# Reading an antibody interface with a bacterial plasmid maintenance system killer

The target is a bacterial plasmid maintenance system killer protein: MIESFSHKGLEKSFEKDDNSGLPAQQVAKIRSIMAQLEAASKPEEMNFPGSDYHPLKGKRKGVYSAKVTGNYRITFRFNKKDGNAFDVNYEDYH

The starting binder is an antibody Fv, a pair of heavy-chain and light-chain variable domains: VH: QVQLVQSGAEVKKPGASVKVSCKAFGYTFGYYYIHWVRQAPGQGLEWVGWIRHVSGITNYAQKFQGRVTMTRDTSISTAYMELSRLRSDDTAVYYCARLKAYREYLDIWGQGTMVTVSS VL: DIQMTQSPSSVSASVGDRVTIACRASESVMILLNWYQQRPGKAPQLLIYAASRLQSGVPSRFSGSGSGTDFTLTINSLQPEDFATYYCQQSFSDWYTFGGGTKLEIK

Backbone model:
């Protein structure tokens, strides 16, 4: 389950079904990835075909990434105790 | 107590239309999708479509395109499914069920509405 | 459309038995696969979501597994109240589809 967001557009979409803070052409893909993340209990479950799933390194250790389009990603962390996702973000992956 | 209560059974002739209602209790109707699922006698479950509360946007199974219309009235927490140009193979129990965005499962179901289409 | 194929179509088993029901998708649905229980004369009820997660109030004798195209529902130590029809359902695509159902008869 998703516990928190660091992106307001994702939060509005998730909590209020309000997609106005997201790029219109990517809403369907973002929705699919967030539905998978809501269902997931561990980060490896985000490793599906086309996701380019991987953990981040260095200062971002403990953050995981799944592809939306181009260089845009949904990034997230997992709490090892309860298996919940937190600090979910939509970001340009550079 | 969270529940969905549907309108009563209907008997229709071929070529007619039917409109089934689904009233929500015990939760804020506007934050959910309402899905419609039917079941012909002795048969399995068949998805008909959904309506999204906030926008009124709908999505229908291809089989029902052009014959089904889903609407909602947020002031009375009620969703509707209308099926036109009825034929005998539309005889089924019609269920409504709710889905929260990003939780891709139907957690609460209405009691069902029997629609019988006979000449 | 993603077609869902469920097997067997019916099964007879005794109280205390272990029963396994299979569901296959025509293309990957990842983990977005649900199981519903429908008792005779009743509306369906959510049993398992996200392939393996038990809905609140569902007994632990129920379990689900699988990802991609192949999924199973397992009932350990079958009880009399488990007499029902079971449906899988994918929620990956915009067109939600159900399996044909498995009728479980307890003898």

Numbering runs sequentially along each chain and follows no antibody scheme. Every structure and outcome here is computed, so the rankings reflect predicted interface quality, with no affinity measurements behind them.

The site is largely helical, with loops at its edges. At the start, heavy-chain CDR-H3 lies against target Ser13, Phe14, Arg31, Met34, Ala35 and Glu38, while CDR-H2 reaches target Asp17. The light-chain loops meet target Gln36, Ala39, Ala40 and Phe48. Each candidate is built on, and compared with, the current lead, meaning the best design so far.

## 1. Light-chain Met30 to Tyr and Ile31 to Arg

In CDR-L1, Met30 rests against target Gln36 and Phe48, and Ile31 against target Gln36 and Ala39. Changing them to Tyr and Arg is predicted to strengthen binding, and this candidate becomes the current lead.

Tyr30 keeps the methionine's partners and adds target Pro49. Light-chain Arg31 leaves target Gln36 but stays on target Ala39, now hydrogen bonding to its backbone. The broader ring or the new bond could explain the gain, but their effects cannot be separated here.

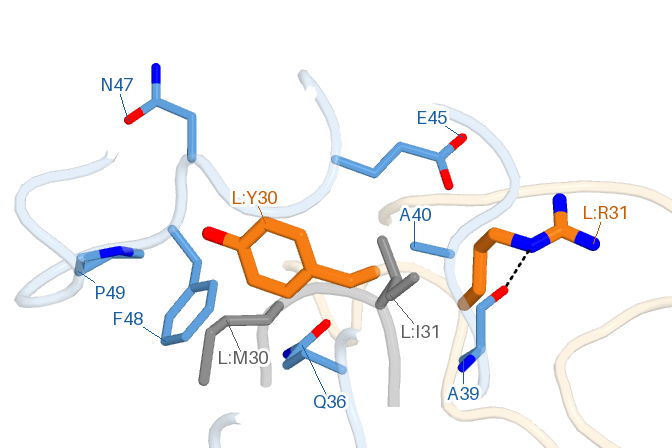
Light-chain Met30 to Tyr and Ile31 to Arg, with old side chains gray, new ones orange, and target residues including Gln36, Ala39, Phe48 and Pro49 blue. Throughout, dashed lines are the polar contacts of just the one model drawn; the text counts only contacts that most of the models share.

## 2. Heavy-chain Val54 to Asn and light-chain Trp95 to Pro

Neither Val54 in CDR-H2 nor Trp95 in CDR-L3 touches the target consistently. With Asn and Pro in their places, the candidate ranks higher, and both mutations are carried forward.

The new residues make no steady contact either, so contacts do not explain the result. A change in loop shape is one possibility.

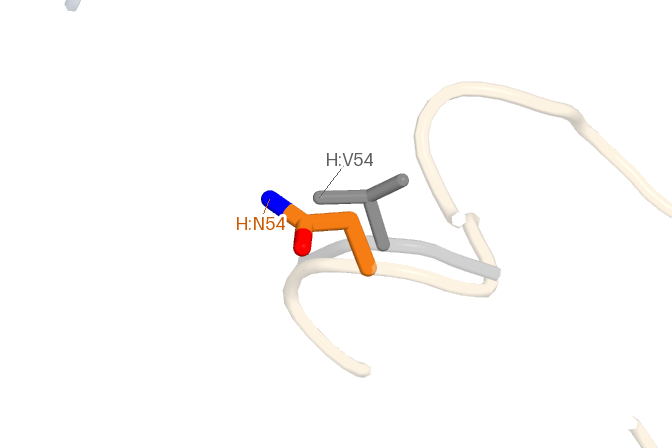
Heavy-chain Val54 to Asn, with no target residue close enough to draw.

## 3. Light-chain Tyr30 to Ser

Serine replaces the ring that covers target Gln36, Phe48 and Pro49. Predicted binding is much weaker, and Tyr30 stays.

Ser30 hydrogen bonds to target Gln36, but the packing disappears, and light-chain Arg53 loses its bond to the backbone of target Ala40. A small polar group seems a poor substitute for a large side chain on this partly hydrophobic patch.

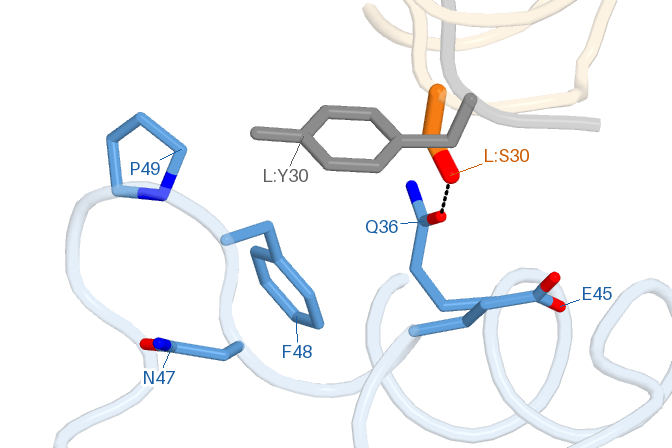
Light-chain Tyr30 to Ser beside target Gln36, Phe48 and Pro49.

## 4. Heavy-chain Tyr102 to Asp

Tyr102 in CDR-H3 hydrogen bonds to target Ser13 and nestles among target Ser13, Phe14, Arg31 and Met34. The aspartate candidate scores far below the current lead and is set aside.

The prediction cannot place this binder reliably, so its contacts are unknown. Probably the ring's packing is missed, and a charge may be costly to bury here.

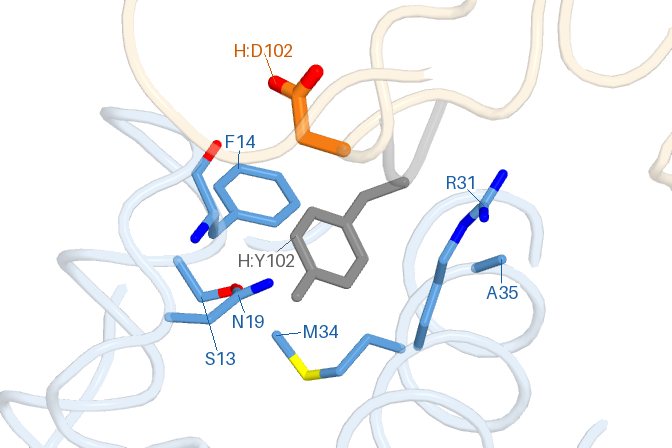
Heavy-chain Tyr102 to Asp, laid onto the earlier design's pose, with target Ser13, Phe14, Arg31 and Met34.

## 5. Heavy-chain Tyr102 to Thr

The same tyrosine, spanning target Ser13 and Met34, now becomes threonine, which is neutral and also bears a hydroxyl. This candidate ranks far lower, leaving Tyr102 in place.

Again no dependable binding arrangement emerges. Charge cannot explain both results, which suggests that the position needs the ring's reach and surface.

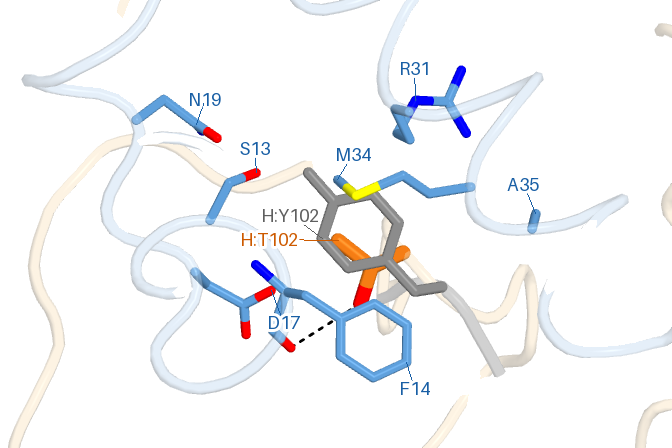
Heavy-chain Tyr102 to Thr among target Ser13, Phe14, Arg31 and Met34.

## 6. Heavy-chain Arg103 to Asn

Arg103 in CDR-H3 lies against target Glu38 and forms a salt bridge with it. The mutation to asparagine is predicted to weaken binding greatly and is not kept.

The modelled complex is too uncertain to read. Asparagine is shorter and uncharged, so loss of the salt bridge is a likely cause.

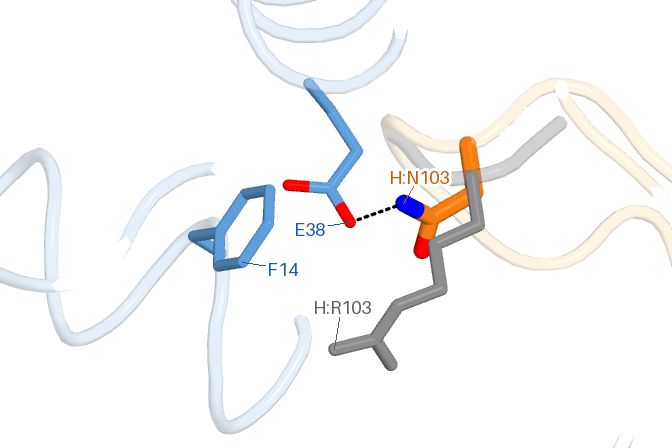
Heavy-chain Arg103 to Asn near target Phe14 and Glu38.

## 7. Heavy-chain Tyr31 to Gln and Tyr102 to Leu

In the current lead, Tyr31 of CDR-H1 touches target Asp17, Asp18 and Asn19, while Tyr102 sits by target Phe14 and Met34. Replacing them with Gln and Leu puts the candidate far behind in the prediction, so both tyrosines remain.

Its position on the target is unresolved. Leucine may be unable to stand in for an aromatic ring and hydroxyl, although the mutation at position 31 could also contribute.

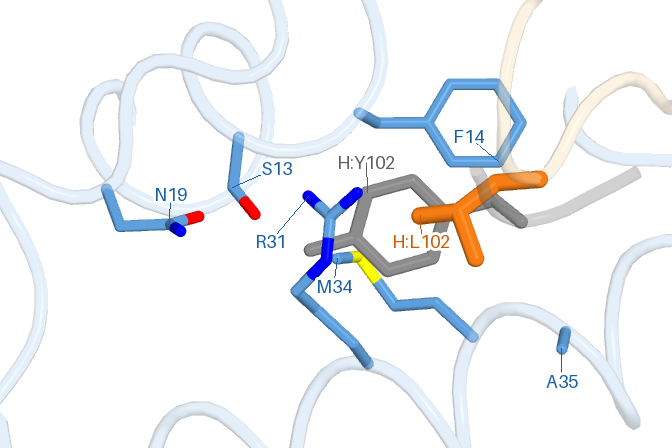
Heavy-chain Tyr102 to Leu with target Ser13, Phe14, Arg31 and Met34.

## 8. Heavy-chain Glu104 to Pro

Glu104 in CDR-H3 forms a salt bridge with target Arg31 and contacts target Ala35. With proline here, the candidate ranks lower, and the current lead stands.

Pro104 only grazes target Ala35 and cannot pair with a charge. Other contacts shift: heavy-chain Tyr33 leaves target Arg31, while heavy-chain Arg52 gains bonds to target Asp17. The looser hold on target Arg31 plausibly outweighs that gain, and proline may also constrain the loop.

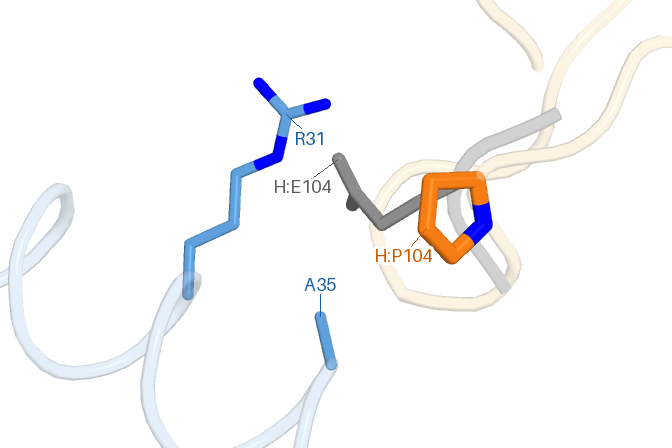
Heavy-chain Glu104 to Pro beside target Arg31 and Ala35.

## 9. Heavy-chain Leu99 to Arg

Leu99 in CDR-H3 just brushes target Arg31. With arginine in its place, predicted binding is about the same, and the mutation is not adopted.

Arg99 finds no steady partner. Among other shifts, heavy-chain Arg52 gains bonds to target Asp17, and heavy-chain Arg103 loses its packing against target Glu38. Position 99 appears to contribute little directly.

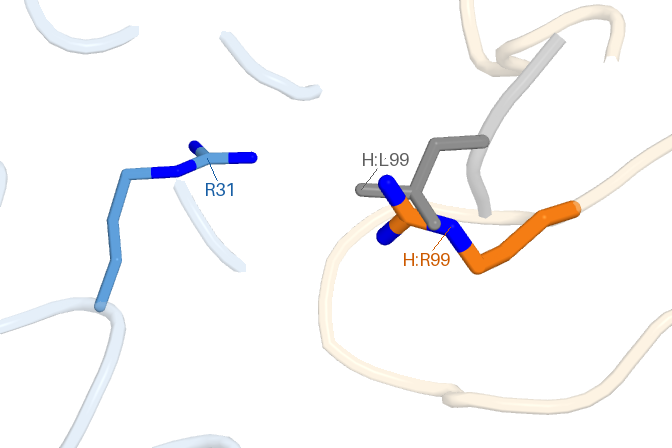
Heavy-chain Leu99 to Arg near target Arg31.

## 10. Heavy-chain Ile57 to Glu

Ile57 in CDR-H2 has no lasting contact with the target. The glutamate candidate scores above the current lead and replaces it.

Glu57 also stays clear of the target. However, heavy-chain Arg52 gains a salt bridge and a backbone hydrogen bond with target Asp17, heavy-chain Tyr31 trades target Asn19 for Lys16, and light-chain Leu32 loses some packing. The effect may be indirect, but the same heavy-chain shifts occur in candidates 8 and 9 without a gain, so they cannot be the whole explanation.

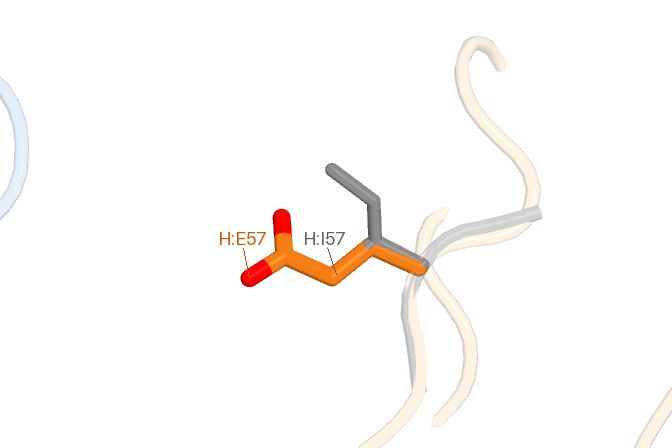
Heavy-chain Ile57 to Glu, with the old binder laid onto the new pose and no target residue near enough to draw.

## 11. Heavy-chain Asn54 to Tyr and light-chain Ala50 to Ser

Asn54 now hydrogen bonds to both the backbone and side chain of target Asp17, and Ala50 in CDR-L2 sits against target Ala39. Mutating them to Tyr and Ser makes predicted binding much weaker, and neither change is retained.

No trustworthy pose is available. Lost hydrogen bonds, added bulk or a hydroxyl at a nonpolar contact could each be responsible.

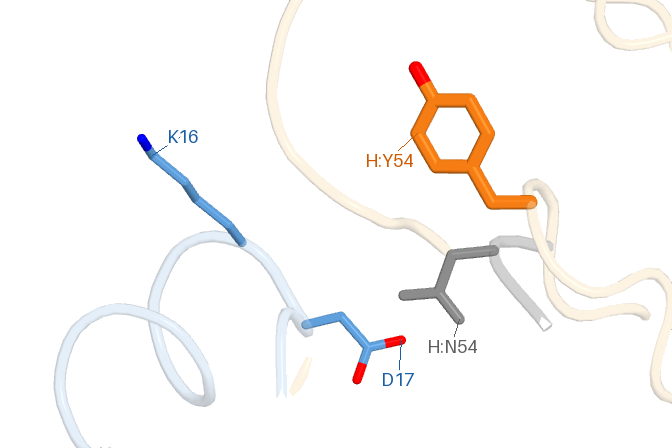
Heavy-chain Asn54 to Tyr beside target Lys16 and Asp17.

## 12. Heavy-chain His53 to Ala

His53 lies between Arg52 and Asn54 in CDR-H2, without a steady target contact of its own. The alanine candidate comes out ahead in the prediction and becomes the current lead.

Ala53 adds no contact to account for this. A smaller side chain might help the loop present its neighbours to target Asp17.

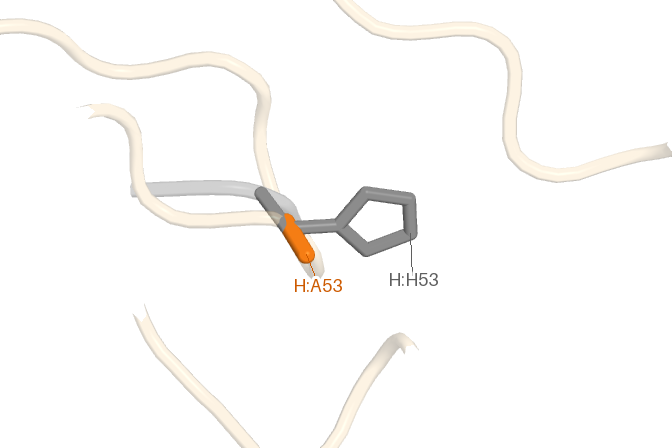
Heavy-chain His53 to Ala, with no target residue within drawing range.

## 13. Heavy-chain Ala101 to Phe and light-chain Ala50 to Gln

Ala101 in CDR-H3 touches target Arg31, and light-chain Ala50 touches target Ala39. With Phe and Gln at these positions, the candidate ranks far lower, so both alanines stay.

The binder cannot be placed with confidence. Both mutations enlarge a side chain already touching the target, which suggests crowding at one or both sites.

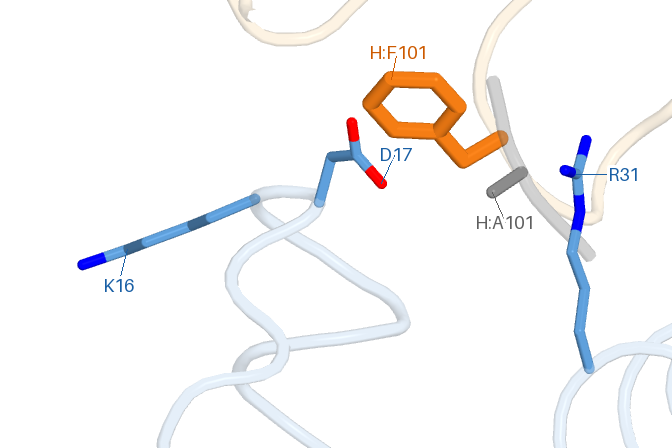
Heavy-chain Ala101 to Phe with target Lys16, Asp17 and Arg31.

## 14. Heavy-chain Tyr31 to Lys and Tyr102 to Arg

Tyr31 now leans on target Lys16, and Tyr102 still meets target Ser13, Phe14, Arg31 and Met34. Exchanging them for Lys and Arg is predicted to weaken binding sharply, and the current lead is unchanged.

The binder adopts a different pose. Lys31 has no steady partner, while Arg102 hydrogen bonds to the backbone of target Ile2 and Glu3 and touches those residues, along with target Phe14 and Glu15. These contacts apparently do not compensate for the original fit, though neither mutation is isolated.

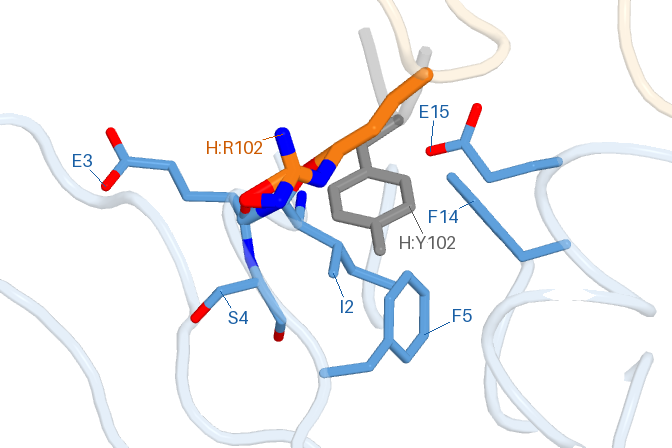
Heavy-chain Tyr102 to Arg, with the old binder laid onto the new pose, near target Ile2, Glu3, Phe14 and Glu15.

## 15. Light-chain Tyr30 to Asp

Aspartate replaces the tyrosine lying across target Gln36, Phe48 and Pro49. The candidate comes out far behind in the prediction and is dropped.

Its placement is too doubtful to assign contacts. As with serine, a short polar side chain probably leaves the hydrophobic patch uncovered.

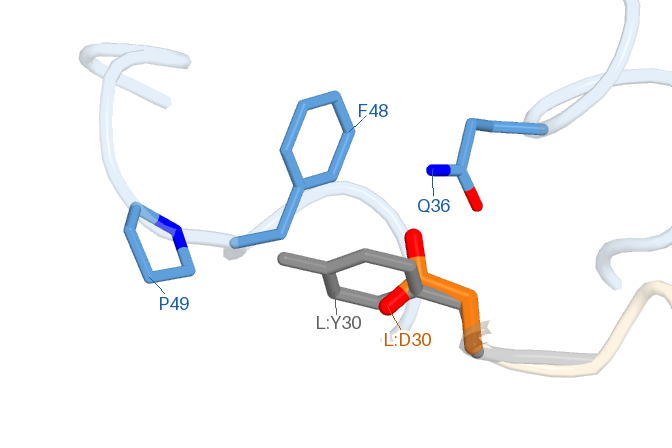
Light-chain Tyr30 to Asp, laid onto the earlier design's pose, with target Gln36, Phe48 and Pro49.

## What this target wants from a binder

The best design overall is candidate 12, which ranks far higher than the start and has a confidently predicted interface. It carries heavy-chain Ala53, Asn54 and Glu57, together with light-chain Tyr30, Arg31 and Pro95.

Its sequence is: VH: QVQLVQSGAEVKKPGASVKVSCKAFGYTFGYYYIHWVRQAPGQGLEWVGWIRANSGETNYAQKFQGRVTMTRDTSISTAYMELSRLRSDDTAVYYCARLKAYREYLDIWGQGTMVTVSS VL: DIQMTQSPSSVSASVGDRVTIACRASESVYRLLNWYQQRPGKAPQLLIYAASRLQSGVPSRFSGSGSGTDFTLTINSLQPEDFATYYCQQSFSDPYTFGGGTKLEIK

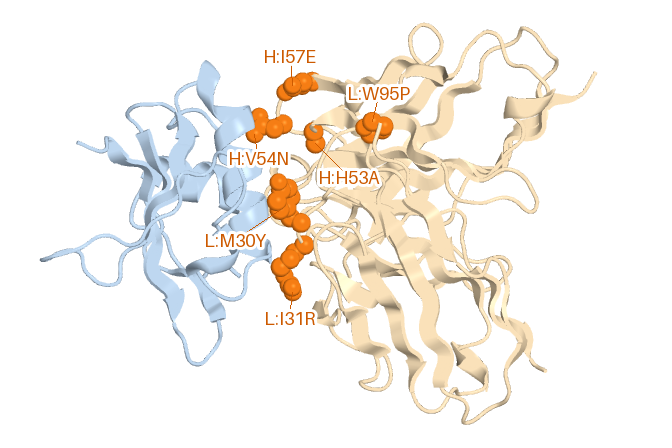
The whole final complex, with the target pale blue, the binder pale orange and side chains that differ from the start as orange spheres.

The predictions favor tyrosine at two places: heavy-chain 102, against target Ser13, Phe14, Arg31 and Met34, and light-chain 30, over target Gln36, Phe48 and Pro49. They also favor complementary charges, with heavy-chain Arg103 facing target Glu38 and heavy-chain Glu104 facing target Arg31. Single mutations support all four preferences, with the mildest loss at position 104.

Polar contacts surround this core in the final model. Heavy-chain Arg52 and Asn54 hold target Asp17, light-chain Arg31 and Arg53 bond to the backbone around target Ala39, and light-chain Arg31 also pairs with target Glu45. Alanine at heavy-chain 53 and glutamate at heavy-chain 57 are favored without steady target contact.

The predictions disfavor short polar replacements for the two core tyrosines and the removal of either CDR-H3 salt bridge. They also lean toward keeping heavy-chain 101 and light-chain 50 small and nonpolar, although that evidence comes only from paired mutations.